# Changes to a nanobody against an Actinomycetes peptidoglycan-binding membrane protein

The target is a peptidoglycan-binding membrane protein from Actinomycetes.

Target sequence: MLRRGSEGAEVVELELRLTQVGLYSRKAAGHYDEGVEDAVAAYQWQRGVQVAEHGVYDLVTRERLESETSQP

Starting nanobody, numbered sequentially along the chain: EVQLVESGGGVVQPGGSLRLSCAASGFTISDYALYWYRQAAGIERELIASIFNPEVTYYVDSVKGRFTISRDNSENTMYLQMNSLRAEDTGLYYCAAAHKRRATLNDIDAIDYWGQGTLVTVSS

Predicted structure:
């Protein structure tokens, strides 16, 4: 689970996968900031993913995003 | 006090264009997903376009390529550019907002605020 304030390689991977689906265009810096949070929330909105906390990269959101993207 | 106020509706001939505006007050639209719904006489309101942020939008098939939704967070306003209008586009156009923490693409029950509607009539 990743959220606002998370950092590291898993955040870089998330940023790159969000880029693949057209929802993120900034450099993948590995910081889960407001821009990453907004992009995750946009993904959940667009795909109709039912989540407990919008903008949080939970297991359901991760499984959905990984199913549509290639490991970067 | 929260308000959404639509404007820009009117009478136009088929093939014409209109630009609708939805001005928000009492809240900052940057935290909200925004929607345009349309209601023709005797029919339930239907979603026609929505926007989560400037780059993430949705359109129903019947308006794709003809309508463009946009938002200007600095003016606290959403827009709908309607081109190539047809008779079936006639109806009341409502703007709506749902907080991004609860918003979904197509759940009308998640809407927090509704405007009063602006009438668009497409007739020859």
């Amino acid at each position: 689970m990743l959220r606002r304030g998370s950092e590291g390689a898993e955040v870089v991977e998330l940023e790159l996968r969000l880029t693949q689906v057209g929802l993120y265009s900034r450099k993948a810096a590995g910081h889960y900031d407001e821009g990453v949070e907004d992009a995750v929330a946009a993904y959940q909105w667009q795909r109709g993913v039912q989540v407990a906390e919008h903008g949080v990269y939970d297991l359901v959101t991760r499984e959905r995003l990984e199913s549509e993207t290639s490991q970067p | 006090e929260v308000q959404l106020v639509e404007s820009g509706g009117g009478v136009v001939q088929p093939g014409g264009s209109l630009r609708l505006s939805c001005a928000a007050s009492g809240f900052t639209i940057s935290d909200y997903a925004l929607y345009w719904y349309r209601q023709a006489a005797g029919i339930e309101r239907e979603l026609i376009a929505s926007i989560f942020n400037p780059e993430v939008t949705y359109y129903v098939d019947s308006v794709k390529g003809r309508f463009t939704i946009s938002r200007d967070n600095s003016e606290n306003t959403m827009y709908l550019q309607m081109n190539s209008l047809r008779a079936e586009d006639t109806g009341l156009y409502y703007c709506a907002a749902a907080h991004k923490r609860r918003a979904t693409l197509n759940d009308i029950d998640a809407i927090d605020y509704w405007g009063q509607g602006t009438l668009v009539t497409v007739s020859s």

The structures and binding effects described here may be plausible, but all are computed rather than measured.

## Lys100Asn

The verdict on Lys100Asn is reduced predicted binding compared with the starting design. Lys100, in the binder's CDR3 loop, only grazes target His54, and with asparagine the nanobody cannot be placed reliably. So faint a contact hardly explains the loss, though lysine's reach or positive charge may matter. The starting design remains the running best.

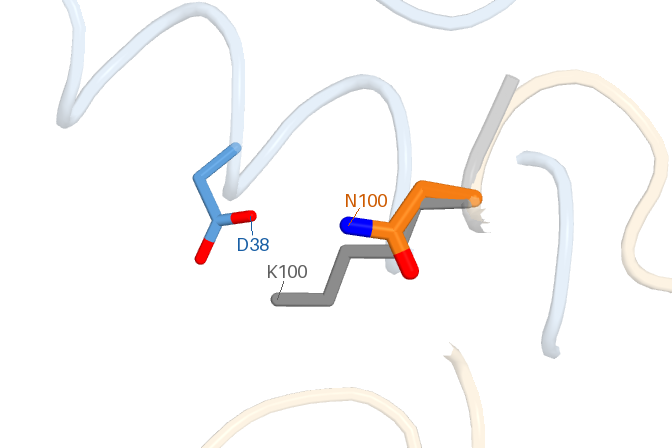
Lys100Asn laid onto the earlier design's pose near target Asp38, with the old side chain gray, the new one orange and the target blue. Only one of the repeated predictions is pictured each time, with dashes for its possible hydrogen bonds; only those that persist from model to model count as bonds in the text.

## Ser50Asp

Modelling Ser50Asp suggests poorer binding to the target. Ser50, in the binder's CDR2, rests against target Trp45, whereas the variant has no dependable binding geometry. Aspartate is somewhat larger and carries a charge that is costly to bury, which probably suits the space beside an indole ring poorly. Serine stays.

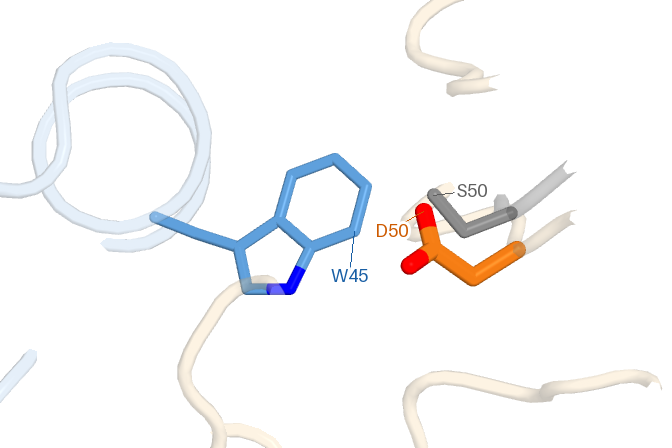
Ser50Asp beside target Trp45.

## Tyr58Val

At a glance, Tyr58Val seems binding-neutral in the prediction. The CDR2 tyrosine only brushes target Trp45, while valine packs against it. The closer contact brings no evident benefit, so the running best keeps Tyr58.

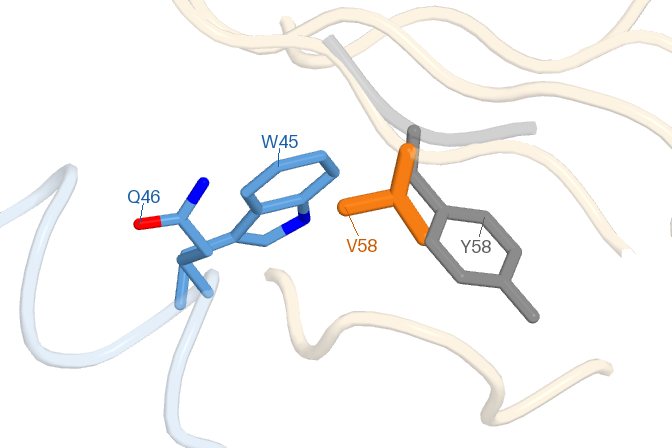
Tyr58Val with target Trp45 and Gln46.

## Thr104Leu

Per the model, Thr104Leu probably enhances recognition of the target. Thr104 in CDR3 makes a backbone hydrogen bond with target Trp45; leucine instead lies against target Gly48 and Gln50. Its longer, nonpolar side chain seems to cover a stretch of loop that threonine cannot reach. This variant becomes the running best.

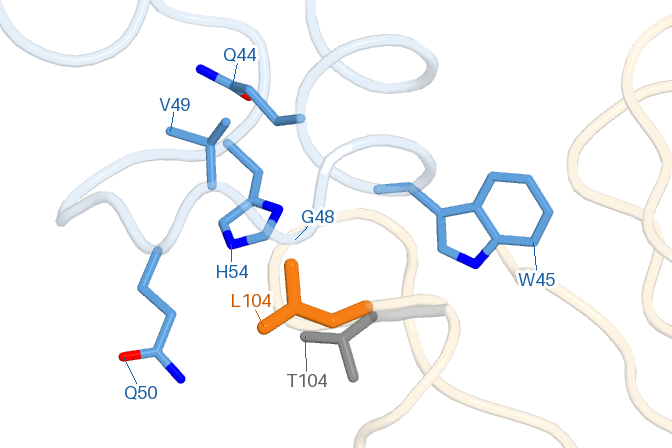
Thr104Leu among target Trp45, Gly48, Gln50 and His54.

## Ala103Leu

The computed verdict on Ala103Leu is greatly reduced binding. Ala103 in CDR3 lightly touches target Trp45 and His54, and with leucine no convincing complex emerges. A light contact need not mean spare room: the gap may fit a methyl group and little more. The change is dropped.

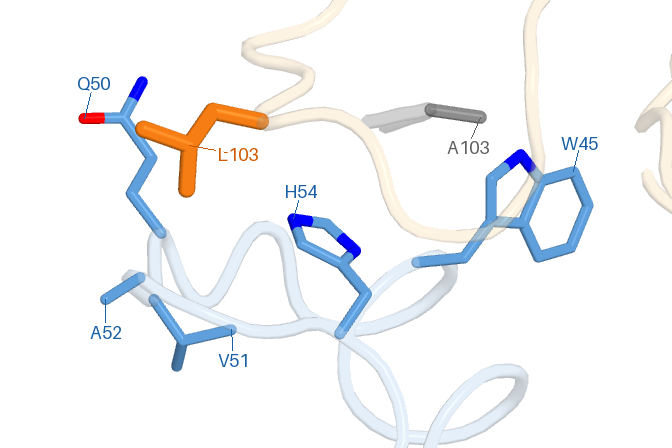
Ala103Leu laid onto the earlier pose, near target Trp45, Gln50 and His54.

## Pro54Ser

Evaluating Pro54Ser suggests unchanged predicted binding. Neither residue at this CDR2 position keeps a steady contact with the target, and the loop apparently manages without proline's rigidity. The running best retains Pro54.

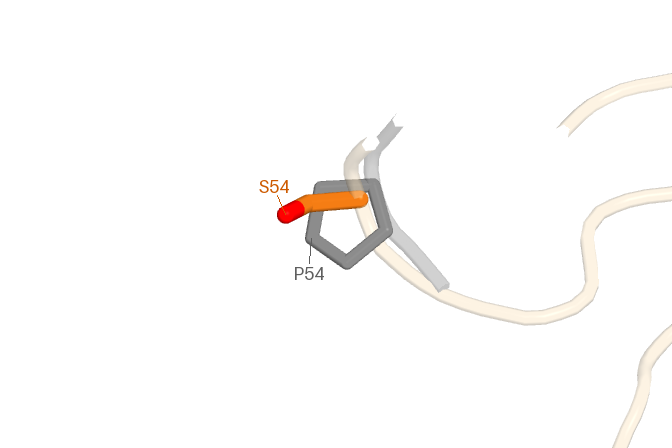
Pro54Ser, with no target residue close enough to draw.

## Ser50Tyr

Ser50Tyr seems to hurt predicted binding badly. Where the binder's serine fits against target Trp45, tyrosine leaves the placement of the whole nanobody uncertain. Aromatic rings often pair well with tryptophan, but there is probably no space for one here. Ser50 is kept.

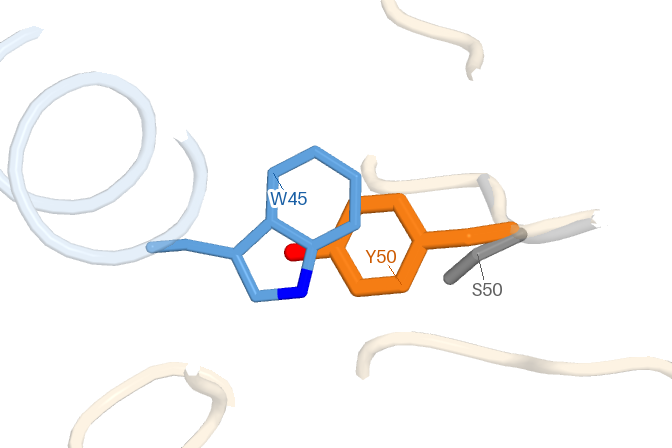
Ser50Tyr laid onto the earlier pose beside target Trp45.

## Phe52Leu

Per the model, Phe52Leu probably impairs recognition severely. Phe52 in CDR2 covers Ala41, Ala42 and Trp45 on a target helix, and the leucine variant finds no reliable position. The small alanines likely leave a shallow surface that a broad, flat ring fills better than a branched chain. Phenylalanine stays.

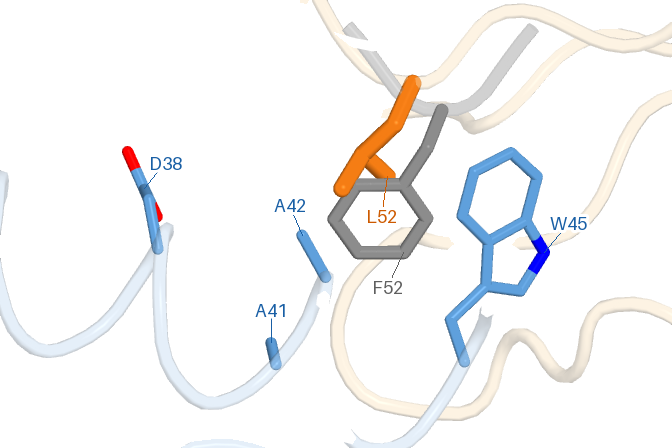
Phe52Leu with target Asp38, Ala41, Ala42 and Trp45.

## Tyr58Phe

The verdict on Tyr58Phe is essentially unchanged predicted binding. Both rings only skim target Trp45. Together with the valine variant, this suggests that binder position 58 needs neither its hydroxyl nor its ring. The change is not carried forward.

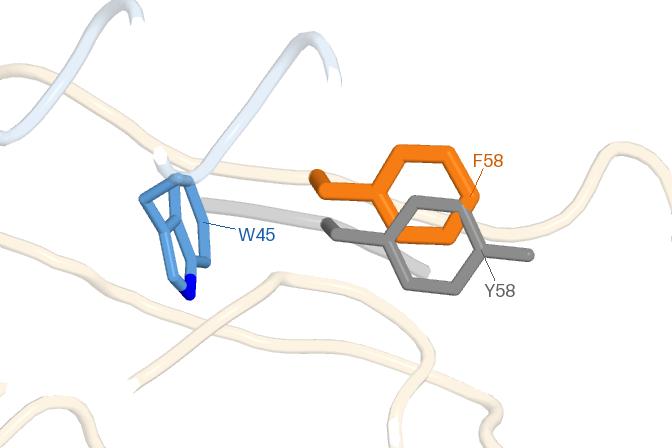
Tyr58Phe beside target Trp45.

## Val56Met

Modelling Val56Met suggests poorer binding. Val56 in CDR2 contacts target Leu23, Ala42 and Trp45; methionine keeps the first two but loses Trp45. Binder Tyr35 also loses its hydrogen bond to Trp45, although binder Asp107 gains one to target Gln50. The longer side chain may push the nanobody out of its fit around the tryptophan. The running best stands.

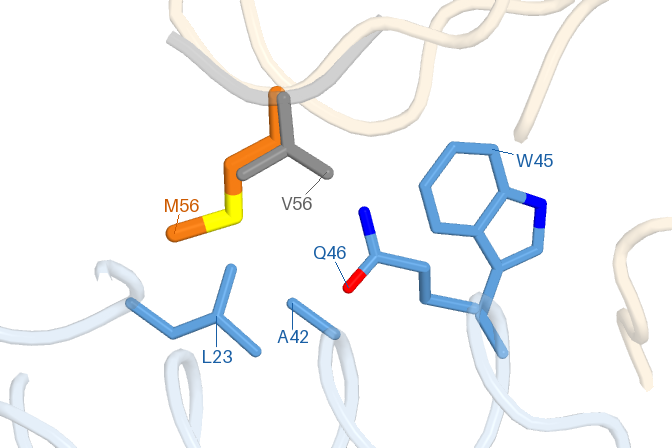
Val56Met among target Leu23, Ala42, Trp45 and Gln46.

## Val56Ala

Val56Ala seems to help predicted binding greatly. Alanine gives up valine's contacts with target Leu23 and Ala42 but stays against Trp45, and neighbouring binder Glu55 gains a hydrogen bond to target Ser25. A smaller residue may let CDR2 settle more comfortably, which would also fit methionine's result. The running best now carries Val56Ala/Thr104Leu.

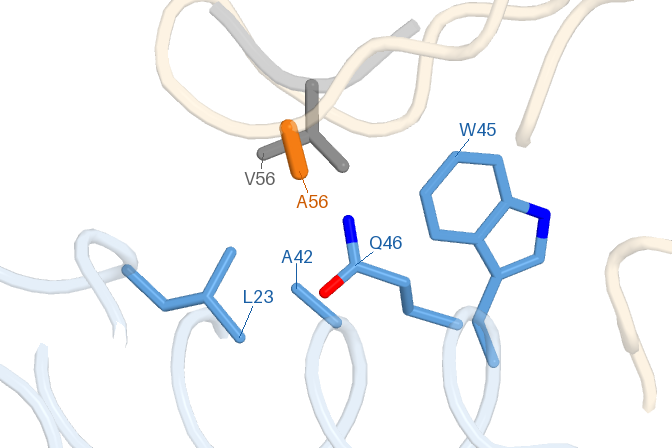
Val56Ala among target Leu23, Ala42, Trp45 and Gln46.

## His99Ser

Per the model, His99Ser probably leaves recognition intact. This CDR3 position has no lasting contact with the target before or after the change, so there is little to gain or lose. His99 is retained.

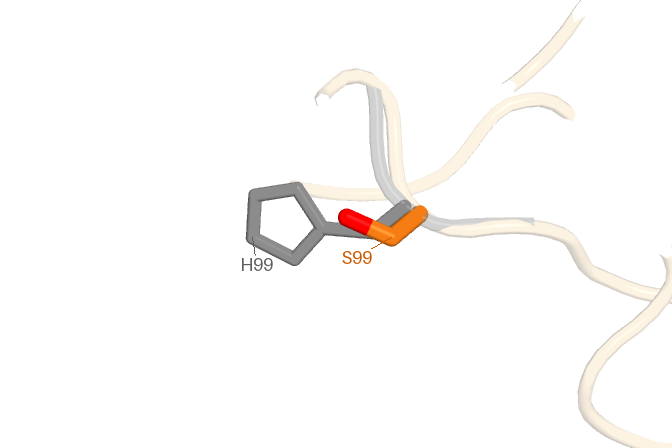
His99Ser, with no target residue near enough to show.

## Ala103Leu in the Val56Ala/Thr104Leu background

The verdict on Ala103Leu is again sharply reduced predicted binding. Alanine's glancing contacts with target Trp45 and His54 give way to an uncertain complex. The change in CDR2 has apparently made no extra room at this part of CDR3, and alanine stays.

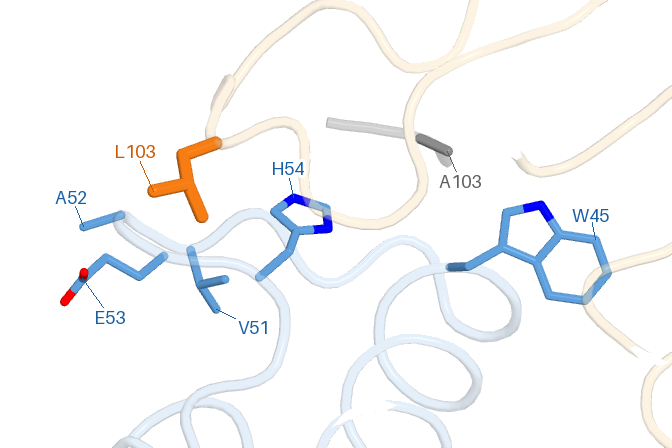
Ala103Leu laid onto the earlier pose, near target Trp45, Val51, Ala52, Glu53 and His54.

## Glu55Leu

Modelling Glu55Leu suggests better binding to the target. Glu55 in CDR2 leans on target Tyr24 and makes hydrogen bonds with Ser25, including its backbone. Leucine gives up those bonds and packs against both Leu23 and Tyr24. Exposed hydrogen bonds compete with water, so covering nonpolar surface may be worth more here. The change joins the running best.

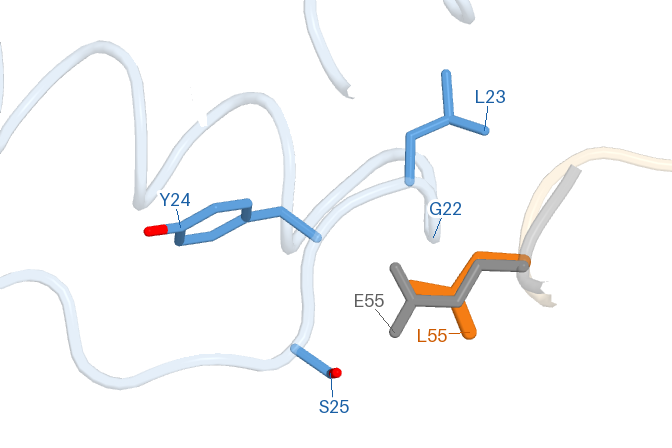
Glu55Leu along target Gly22, Leu23, Tyr24 and Ser25.

## Arg102Asn

Arg102Asn seems neutral for predicted binding. Either residue at this CDR3 position makes only marginal contact with target His54, suggesting that arginine's length and charge contribute little. The running best keeps Arg102.

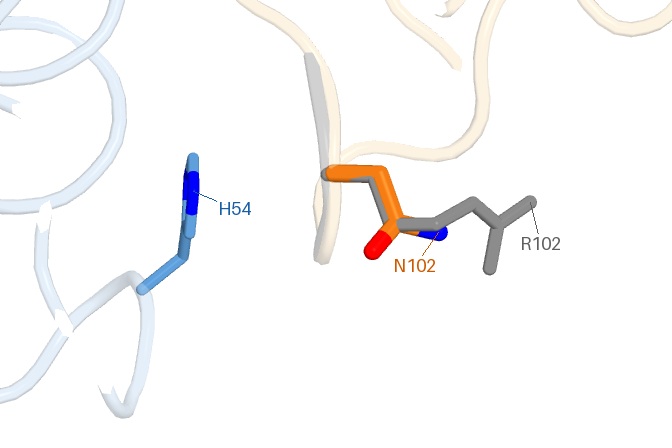
Arg102Asn near target His54.

## Phe52Leu in the Glu55Leu/Val56Ala/Thr104Leu background

Per the model, Phe52Leu probably impairs recognition severely here too. Without the ring against target Ala41, Ala42 and Trp45, no trustworthy bound arrangement appears. The nearby gains at binder positions 55 and 56 do not seem to compensate, so Phe52 remains.

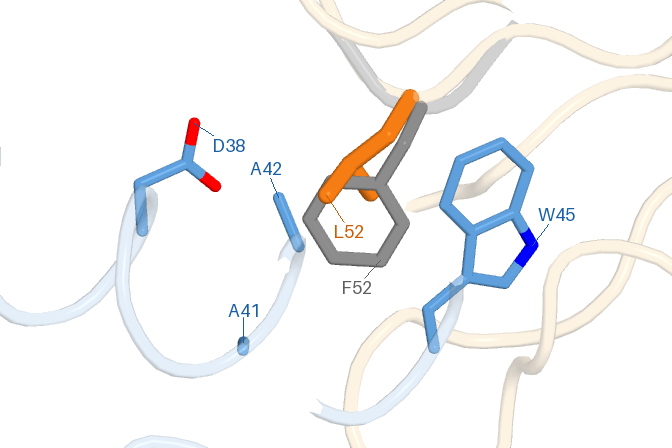
Phe52Leu laid onto the earlier pose, with target Asp38, Ala41, Ala42 and Trp45.

## Ser50Leu

The computed verdict on Ser50Leu is much weaker binding. Leucine touches target Trp45 as serine does, but binder Tyr35 loses its hydrogen bond to Trp45, and binder Leu104 comes away from target Gly48 and Gln50. A backbone hydrogen bond gained between binder Arg101 and target His54 does not make up for this. Extra bulk probably displaces the surrounding contacts, consistent with aspartate and tyrosine also faring worse than serine. The change is dropped.

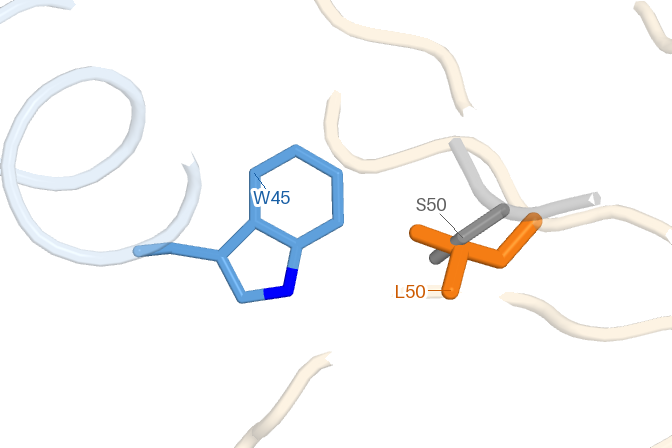
Ser50Leu beside target Trp45.

## Phe52Tyr

Evaluating Phe52Tyr suggests poorer predicted binding. Tyrosine preserves the ring's contacts with target Ala41, Ala42 and Trp45. Backbone hydrogen bonds appear from binder Thr57 to target Gln46 and from binder Lys100 to target His54, while binder Leu104 loses touch with His54. These mixed shifts do not clearly explain the result, though the hydroxyl may be awkward to accommodate on a nonpolar patch. Phenylalanine is kept.

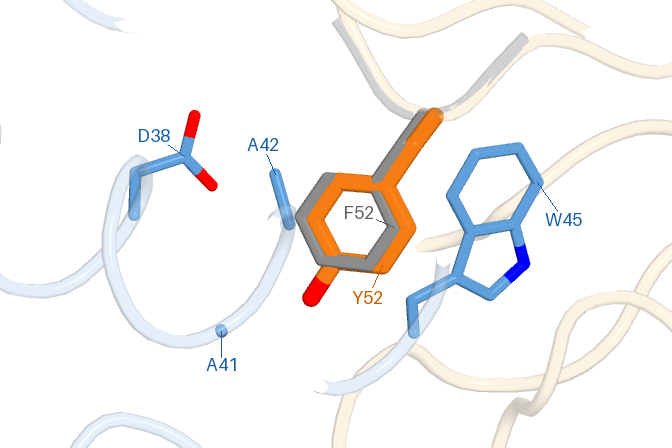
Phe52Tyr with target Asp38, Ala41, Ala42 and Trp45.

## Glu55Leu/Val56Ala/Thr104Leu

The best design overall carries Glu55Leu/Val56Ala/Thr104Leu. It is predicted to bind far better than the starting nanobody, and its interface is modelled with confidence.

Final sequence: EVQLVESGGGVVQPGGSLRLSCAASGFTISDYALYWYRQAAGIERELIASIFNPLATYYVDSVKGRFTISRDNSENTMYLQMNSLRAEDTGLYYCAAAHKRRALLNDIDAIDYWGQGTLVTVSS

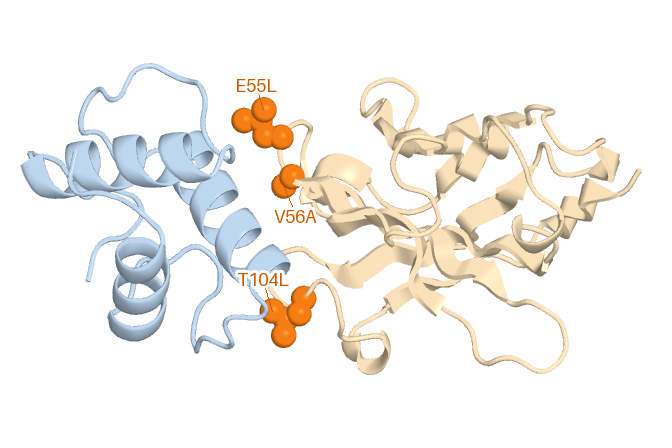
The whole final complex, with the target pale blue, the binder pale orange and the Glu55Leu/Val56Ala/Thr104Leu side chains as orange spheres.

The predictions favor a binder that fits closely around target Trp45. Binder Ser50, Phe52, Ala56 and Leu105 pack against it, Tyr35 makes a hydrogen bond to it, and Leu105 adds another from backbone to backbone. Among the residues tried, this core does best with a small, uncharged serine at 50, a plain aromatic ring at 52 and a small alanine at 56.

Around that core, the predictions favor nonpolar side chains that reach the target's loops: binder Leu55 on Leu23 and Tyr24, and binder Leu104 on Gly48, Gln50 and His54. In the final complex, target Asp38 takes a hydrogen bond from binder Asn53 and a salt bridge from binder Lys100, which may be why a long, positive side chain is preferred at 100. Binder positions 54, 58, 99 and 102 tolerate the changes tried but gain nothing.

The predictions argue against adding bulk at binder positions 50, 56 and 103, placing a negative charge at 50, removing or hydroxylating the ring at 52, and trading Lys100 for a short, neutral residue.